# Minibinder mutations against a Lactococcus heptose bisphosphate phosphatase

The target is D,D-heptose 1,7-bisphosphate phosphatase from Lactococcus.

Target sequence: MRKAIFFDRDGTLNEFKLGDYIIQVEELVLLNGAARAVKKANAAGYLCIIVTNQGGVIHNRGLAYSDVERINERLVQLLNEEGGKIDGIYVCPHYPGYESCTCRKPKTGLINMAVSDFSISLNNSYIIGDSDSDVLAGKNAGLKTVGIGERIKTEADFCTYNVEEAVNYILKRESKCQKSV

Starting minibinder: MSPELREAIARNHDRARELVAGVRAGRVPTPDERDELFRIADNFDEFLLFLDPDQRELAEELIAVVARLAAQ

In silico complex, binder last:
Amino acid sequence: MRKAIFFDRDGTLNEFKLGDYIIQVEELVLLNGAARAVKKANAAGYLCIIVTNQGGVIHNRGLAYSDVERINERLVQLLNEEGGKIDGIYVCPHYPGYESCTCRKPKTGLINMAVSDFSISLNNSYIIGDSDSDVLAGKNAGLKTVGIGERIKTEADFCTYNVEEAVNYILKRESKCQKSV
Amino acid sequence: MSPELREAIARNHDRARELVAGVRAGRVPTPDERDELFRIADNFDEFLLFLDPDQRELAEELIAVVARLAAQ
């Protein structure tokens, strides 16, 4: 079974657009340290997987699923230019309250799909995100949780300031455990 | 919480209160207002635990309104 790090997209890998959706590729701005974080995780043998709520897709007349795909492709391109590789991307298109939704974080459907696709070991895997929905989705799925920034009230297993420090924590913790064996 | 985030939340709450009041009074939202309702609901759901009790009550009401509008 494979180990993975699940990343939120907006506010974790790229700058979030406060109070609105990223609709145009030109709006996507990679956060400082995001590519280094992904590259370090790759080098340590983690699958790197994006799980993102994109609730504008169904109802917003200006955001199609194909726009989300183009934005995600741009994000992957920016990460690749600095040596980081994303192994999978999972998108929930549902607005809050969408009937029969199983995937909008803090629900676990996106994580469950990745676990099935890659044969992921949940207890050896982490989620990193900047909101309570990320931390709660991780807890609900059985992942270890790292919260970043000041927008989280749910207690994560570890909290820090940015995604690179989150990955540094994961790698340091796992190195210490392996060293004692 | 940053001052910018706090201000954006306050603007969304003021706008949401206005739109919800109109819908409760039987006004049909315009296509632009419908897009606004869904976007604000999405944003509030993201920050639900940060909202104070009055803000959270409005956010939950807005999410219910959005679900009802989507069913039509």

Nothing was tested at the bench, so all structures and effects on binding below are computed predictions.

## The target's Arg151 and its Gly19 to Tyr21 loop

The first variant combined F50Q and V66I, and it scored far below the starting design. The binder's Phe50, on helix 2, had rested against the target's Arg151, while Val66, on helix 3, had touched the target's Tyr95. The variant could not be placed reliably, leaving no new contacts to inspect. Glutamine gives up a broad ring that can lie along an arginine, a plausible cost, but the bulkier isoleucine may also have contributed.

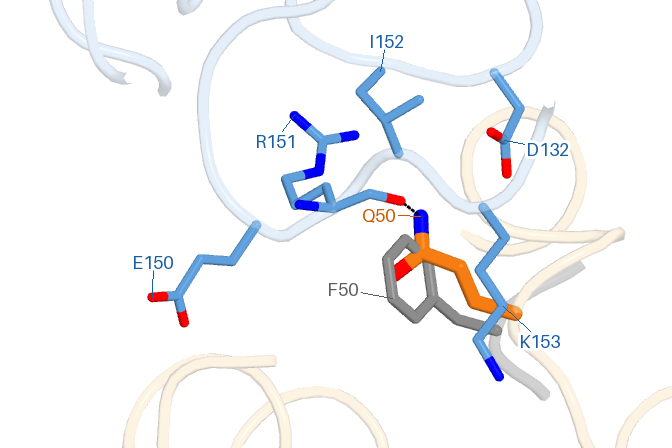
F50Q near the target's Arg151, Ile152 and Lys153, with the old side chain gray, the new one orange and target residues blue. Dashes in these pictures mark polar contacts in a single prediction; a bond that most other predictions lack is treated as absent in the text.

R39Y with F47A, both on helix 2, was disfavored by the calculation. The binder's Arg39 had lain against the target's Asp20 and Tyr21 and hydrogen-bonded to the Gly19 backbone. Tyrosine preserved these interactions and added a bond to the Asp20 backbone, but Ala47 hardly reached the target's Arg151, which Phe47 had covered. Losing that ring, or the charge at 39, may have outweighed the added bond.

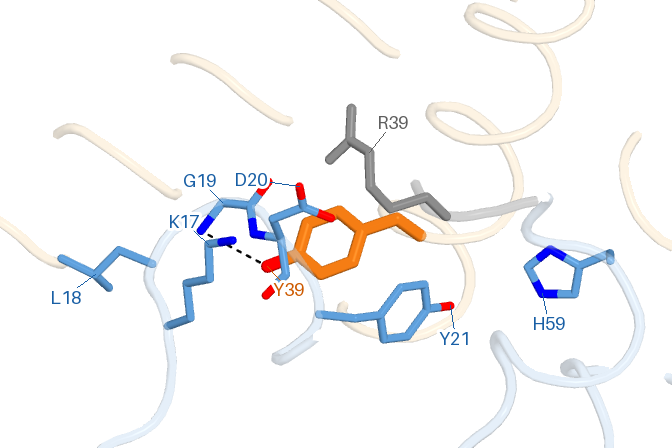
R39Y beside the target's Gly19, Asp20 and Tyr21.

L5N plus R39K was predicted to be neutral, and the starting design remained the current lead. On helix 1, Asn5 only grazed the target's Glu150 and Arg151, where Leu5 had sat against Arg151. Lys39 exchanged the Gly19 backbone bond for a salt bridge to the target's Asp20, and the binder's Glu46 picked up one to Arg151. The gains and losses may simply have cancelled.

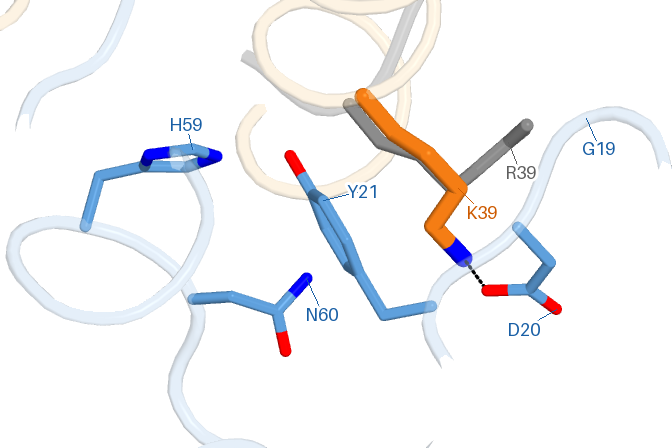
R39K with the target's Gly19, Asp20 and Tyr21.

## The middle of helix 2 and the target's Tyr95 and Arg104

With D35Q and D42E, the modelled interface deteriorated sharply. The binder's Asp35 had formed a salt bridge with the target's Arg61. Asp42 had formed one with Arg104, while hydrogen-bonding to Tyr21 and nestling against Gly55 and Pro96. No dependable bound arrangement emerged. Glutamine removed a charge and glutamate lengthened a closely surrounded side chain, so either could have been responsible.

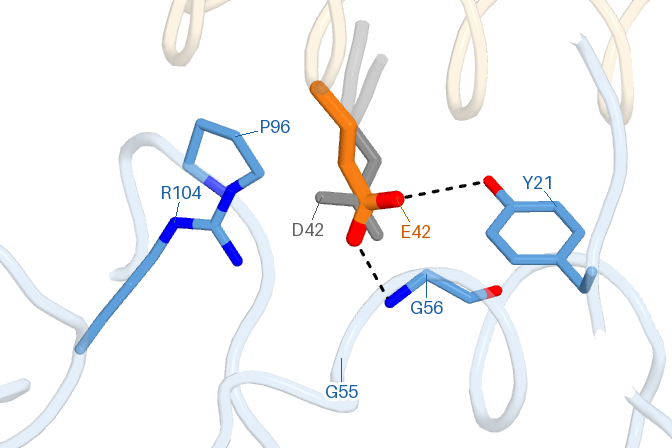
D42E among the target's Tyr21, Gly55, Pro96 and Arg104.

F38A together with I63L was strongly disfavored. The binder's Phe38, on helix 2, had leaned on the target's His59 and Tyr95, and Ile63, on helix 3, on Pro96. The variant's position on the target was uncertain. Stripping a ring from two aromatic neighbors looked more drastic than exchanging isoleucine for its isomer, though the effects were not separated.

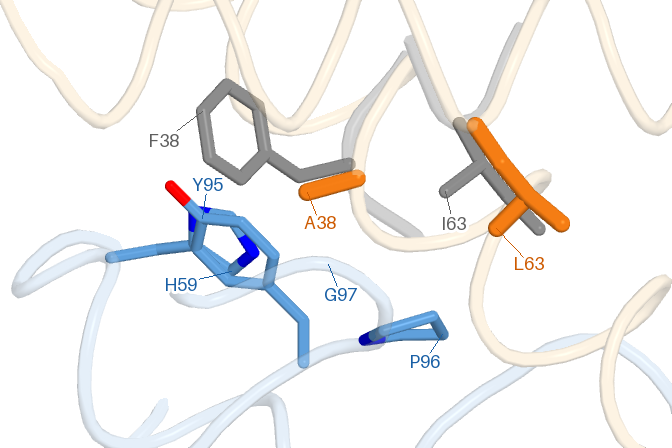
F38A and I63L near the target's His59, Tyr95 and Pro96.

Pairing R39Q with D42E left the prediction essentially unchanged, and neither mutation was kept. Gln39 retained contact only with the target's Tyr21. Glu42 held the Arg104 salt bridge and hydrogen-bonded to the Gly55 backbone instead of Tyr21. Elsewhere, the binder's Leu49 came against the target's Lys153 and Phe47 left Arg151. Glutamate could therefore fit at 42 in this setting, which cast some suspicion on D35Q in the earlier pair.

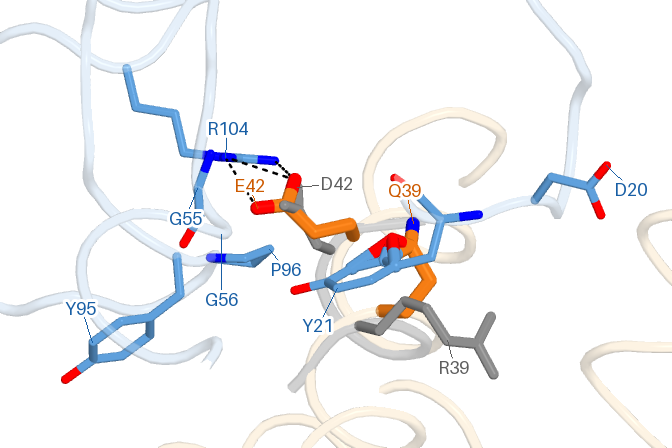
D42E and R39Q with the target's Asp20, Tyr21, Gly55 and Arg104.

The M1L and F38V variant fell far below the current lead. The binder's Met1, in the N-terminal loop, had only brushed the target's Glu150, whereas Phe38 had engaged His59 and Tyr95. The calculation could not settle on a complex. Valine is hydrophobic but short and branched, so the likelier explanation was that it could not replace the ring's reach and flat face.

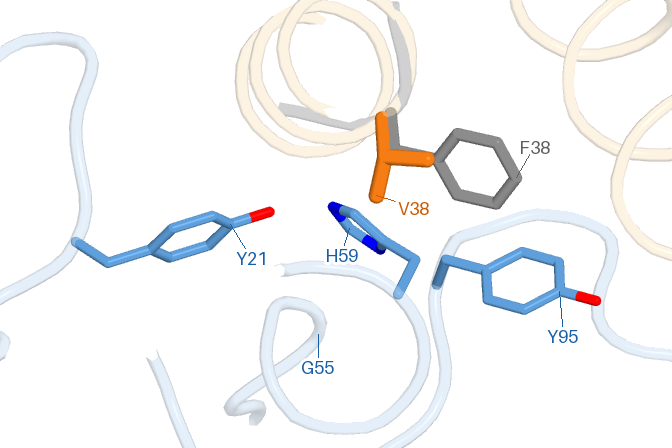
F38V overlaid on the earlier design's pose, near the target's His59 and Tyr95.

F38D with D45F was predicted to be severely deleterious. It put a carboxylate where the binder's Phe38 had met the target's His59 and Tyr95, and a ring where Asp45, on helix 2, had touched Pro96 and paired with Arg104. No trustworthy placement resulted. Both mutations reversed the local chemistry, and Phe38 had now been replaced by small, branched and acidic residues without success, always alongside another change.

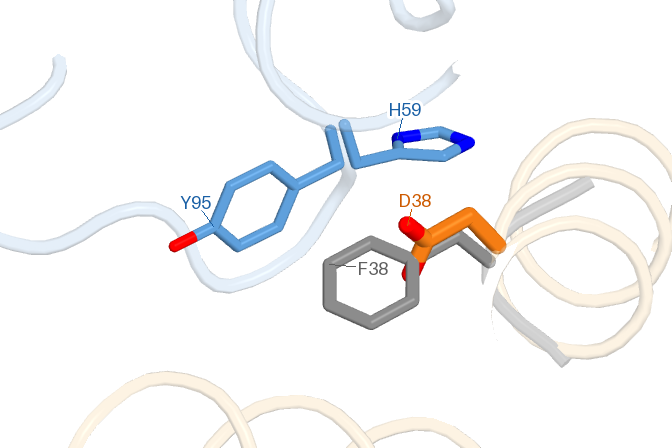
F38D superimposed on the earlier design's pose, beside the target's His59 and Tyr95.

## The rim of the interface and the charges on helix 2

F47Y and V66L scored far above the starting design, and this variant became the current lead. Both new side chains made only light contact: Tyr47 with the target's Arg151, and Leu66 with Tyr95 and Pro96. The binder's Pro31 gained packing against the target's Arg61 and Leu49 against Lys153, while Ala70 lost Tyr95. These contacts did not explain so large a gain. Leucine suits a helix better than valine, and tyrosine suits a partly exposed site, so the pair may have helped the binder seat itself.

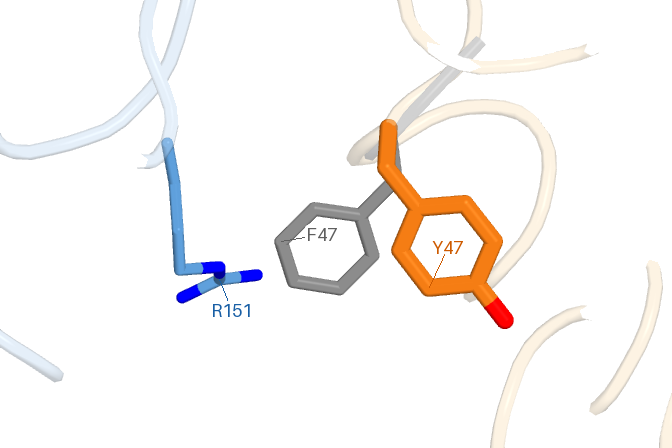
F47Y next to the target's Arg151.

Adding R34H and R39Q to the current lead was expected to hurt badly. On helix 2, Arg34 had merely skimmed the target's His59, while Arg39 had bonded to the Gly19 backbone and lain along Asp20 and Tyr21. The binding mode became unclear. Since Gln39 had been tolerated in another background, the cause could have been His34 or the loss of both positive charges together.

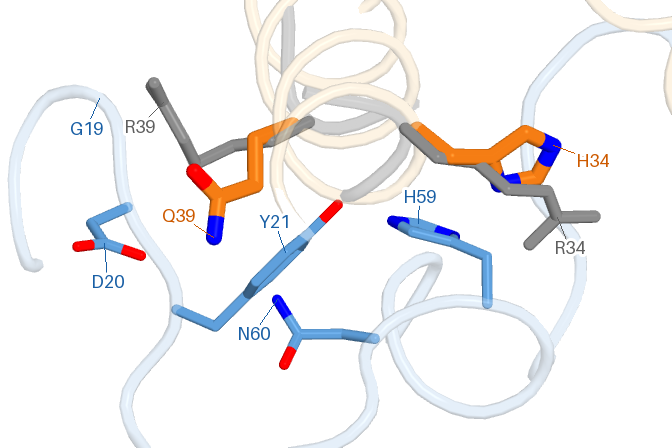
R39Q and R34H laid onto the earlier design's pose, with the target's Gly19, Asp20, Tyr21 and His59.

The calculation heavily disfavored L5V with N43R. Val5 had no persistent contact with the target, where Leu5 had reached Arg151. On helix 2, Asn43 had sat against the target's Gly19; Arg43 instead hydrogen-bonded to the Asp20 backbone, and the binder's Arg39 gained a salt bridge to Asp20. The added polar interactions did not rescue the variant. Shortening position 5 had been tolerated in an earlier pair, so a poor fit of the long arginine against the loop was one possible cause.

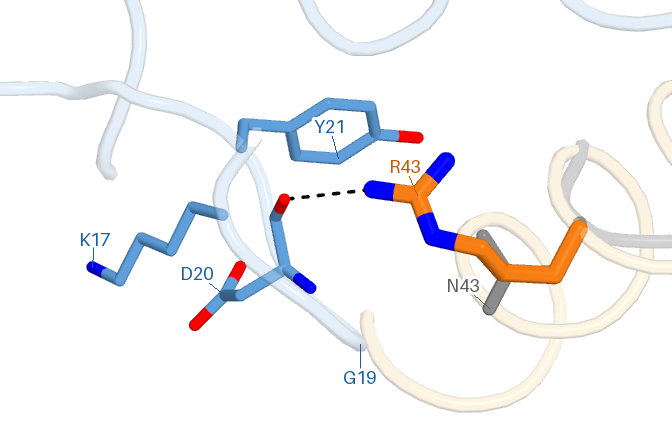
N43R beside the target's Gly19, Asp20 and Tyr21.

D35H plus D42S came out far below the current lead. It removed the binder carboxylates that had paired with the target's Arg61 and Arg104, respectively, and no credible complex was obtained. Neither a mostly neutral histidine nor a short serine offers an arginine the same charge complement, which probably accounted for the result.

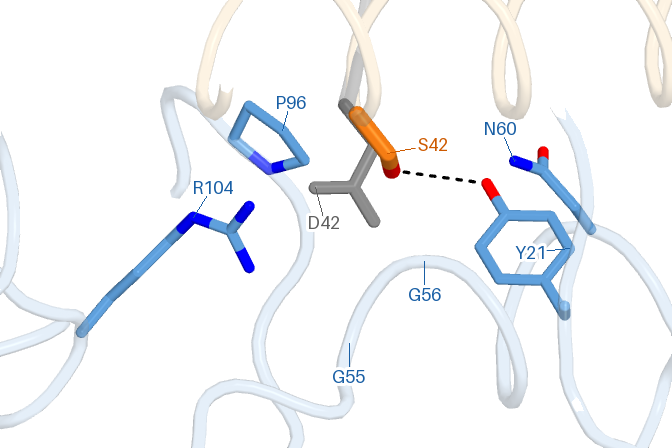
D42S among the target's Tyr21, Pro96 and Arg104.

The modelled interface also deteriorated greatly with D42E and D45A. Glu42 kept the salt bridge to the target's Arg104 but lost the Tyr21 hydrogen bond and the Pro96 contact. Ala45 still touched Pro96 but could not pair with Arg104 as Asp45 had. The binder's Arg39 gained some contact with Gly19. The pattern suggested that Arg104 was best served by acids at both 42 and 45.

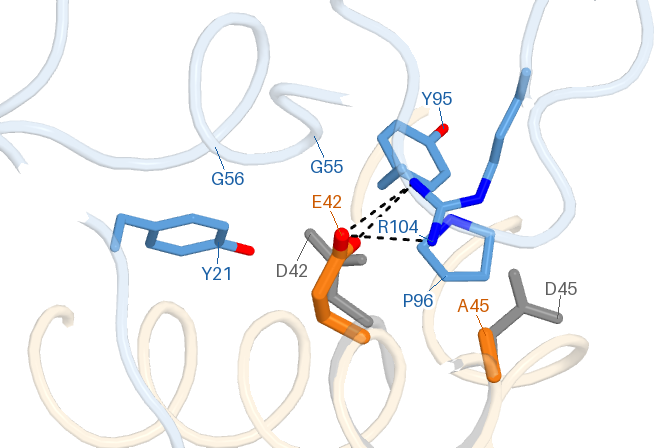
D42E and D45A with the target's Tyr21, Pro96 and Arg104.

Combining D42E with L49M was predicted to be highly deleterious. The binder's Leu49, on helix 2, had rested on the target's Asp132 and Lys153, and Asp42 had linked Tyr21, Pro96 and Arg104. The variant had no well-defined docking position. Flexible methionine may have filled leucine's place poorly, or glutamate may have suited the current lead less well than the starting design.

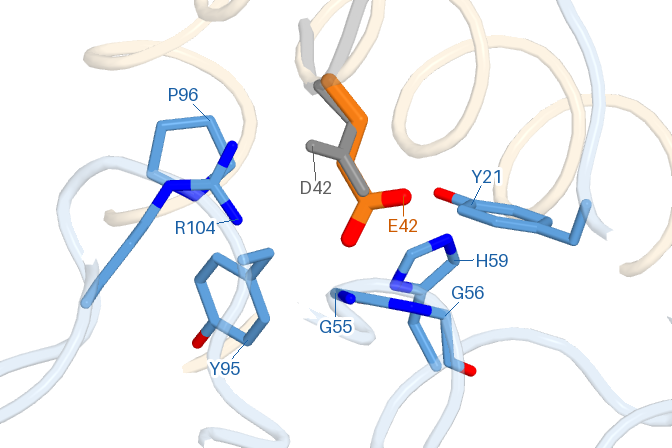
D42E overlaid on the earlier design's pose, near the target's Tyr21, Pro96 and Arg104.

## The target's Leu18 and the Arg151 to Lys153 loop

A8L with A71R was favored by the calculation, and both were carried into the current lead. On helix 1, Ala8 had touched only the target's Leu18, whereas Leu8 extended to Gly19. The binder's Tyr47 settled against Arg151, although Arg39 lost its Gly19 backbone bond. Position 71, on helix 3, made no lasting target contact before or after. Fuller hydrophobic coverage by Leu8 was the more apparent explanation, but an indirect effect of Arg71 could not be excluded.

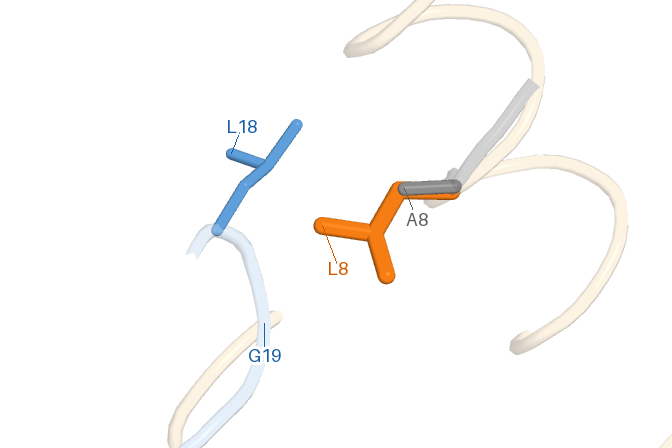
A8L against the target's Leu18 and Gly19.

R39F and F50H together scored well below the current lead, a large drop. Phe39 kept contact with the target's Asp20 and Tyr21 and added Gly19. Phe50 had spanned Arg151, Ile152 and Lys153; His50 hydrogen-bonded to the Arg151 backbone but no longer reached Ile152. The binder's Tyr47 lost Leu18 and Arg151, and Asn43 lost its bond to the Gly19 backbone, while Ile63 gained Pro96. The new hydrogen bond apparently could not make up for this wider loosening.

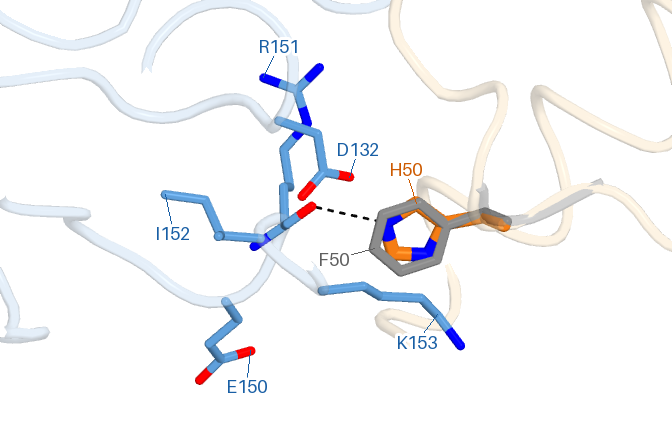
F50H beside the target's Arg151, Ile152 and Lys153.

D45L with Y47M was expected to hurt severely. Leu45 stayed against the target's Pro96 but gave up the Arg104 salt bridge. Met47 scarcely reached Arg151, where Tyr47 had covered both it and Leu18. The binder's Arg39 and Leu49 gained hydrogen bonds to the backbone of the target's Gly19 and Lys153, Ala41 met Pro96, and Glu46 no longer sat close to the like-charged Asp130. Losing the acid and the ring seemed to outweigh all of this.

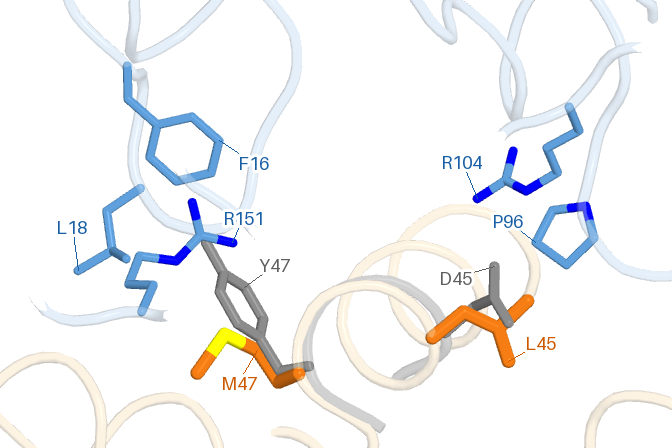
D45L and Y47M with the target's Leu18, Pro96, Arg104 and Arg151.

## What this target wants from a binder

The best design overall carried A8L, F47Y, V66L and A71R. It scored far above the start, and its interface was predicted with confidence.

Final sequence: MSPELRELIARNHDRARELVAGVRAGRVPTPDERDELFRIADNFDEYLLFLDPDQRELAEELIAVLARLARQ

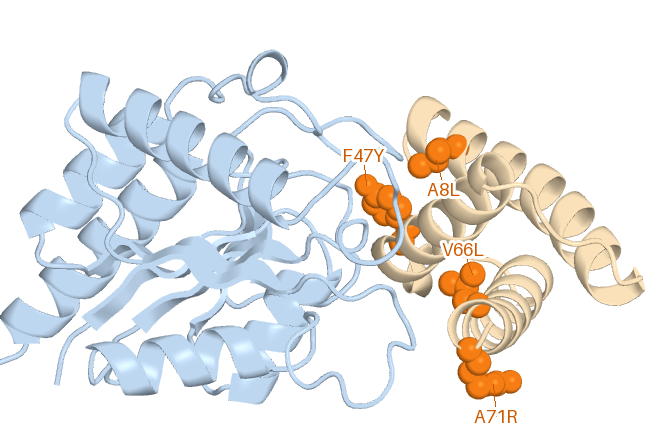
The final complex, with the target pale blue, the binder pale orange and the side chains that differ from the start as orange spheres.

The predictions favored a binder whose helix 2 presented acids to the target's arginines: Asp32 and Asp35 to Arg61, and Asp42 and Asp45 to Arg104. Asp32 was never varied, but every variant that removed the charge at 35, 42 or 45 scored far lower. Aspartate was the safer acid at 42, where it also bonded to Tyr21; glutamate was tolerated in only one pairing.

They also favored aromatic rings on the same helix, with Phe38 against the target's His59 and Tyr95, Tyr47 against Leu18 and Arg151, and Phe50 along Arg151 to Lys153. Leucines supplied the surrounding packing, with Leu8 on Leu18 and Gly19, Leu5 on Arg151, and Leu49 on Asp132 and Lys153, while Leu66 arrived with the largest gain. Beside the target's Gly19 to Tyr21 loop, the calculation preferred variants with a compact Asn43 and allowed some latitude at 39, although no variant with a replacement for Arg39 came out ahead.

The changes to avoid, by these predictions, were neutralizing the acids, shrinking the rings, and trading established packing for an extra hydrogen bond. Because every variant carried two mutations, each single-position preference remained an inference.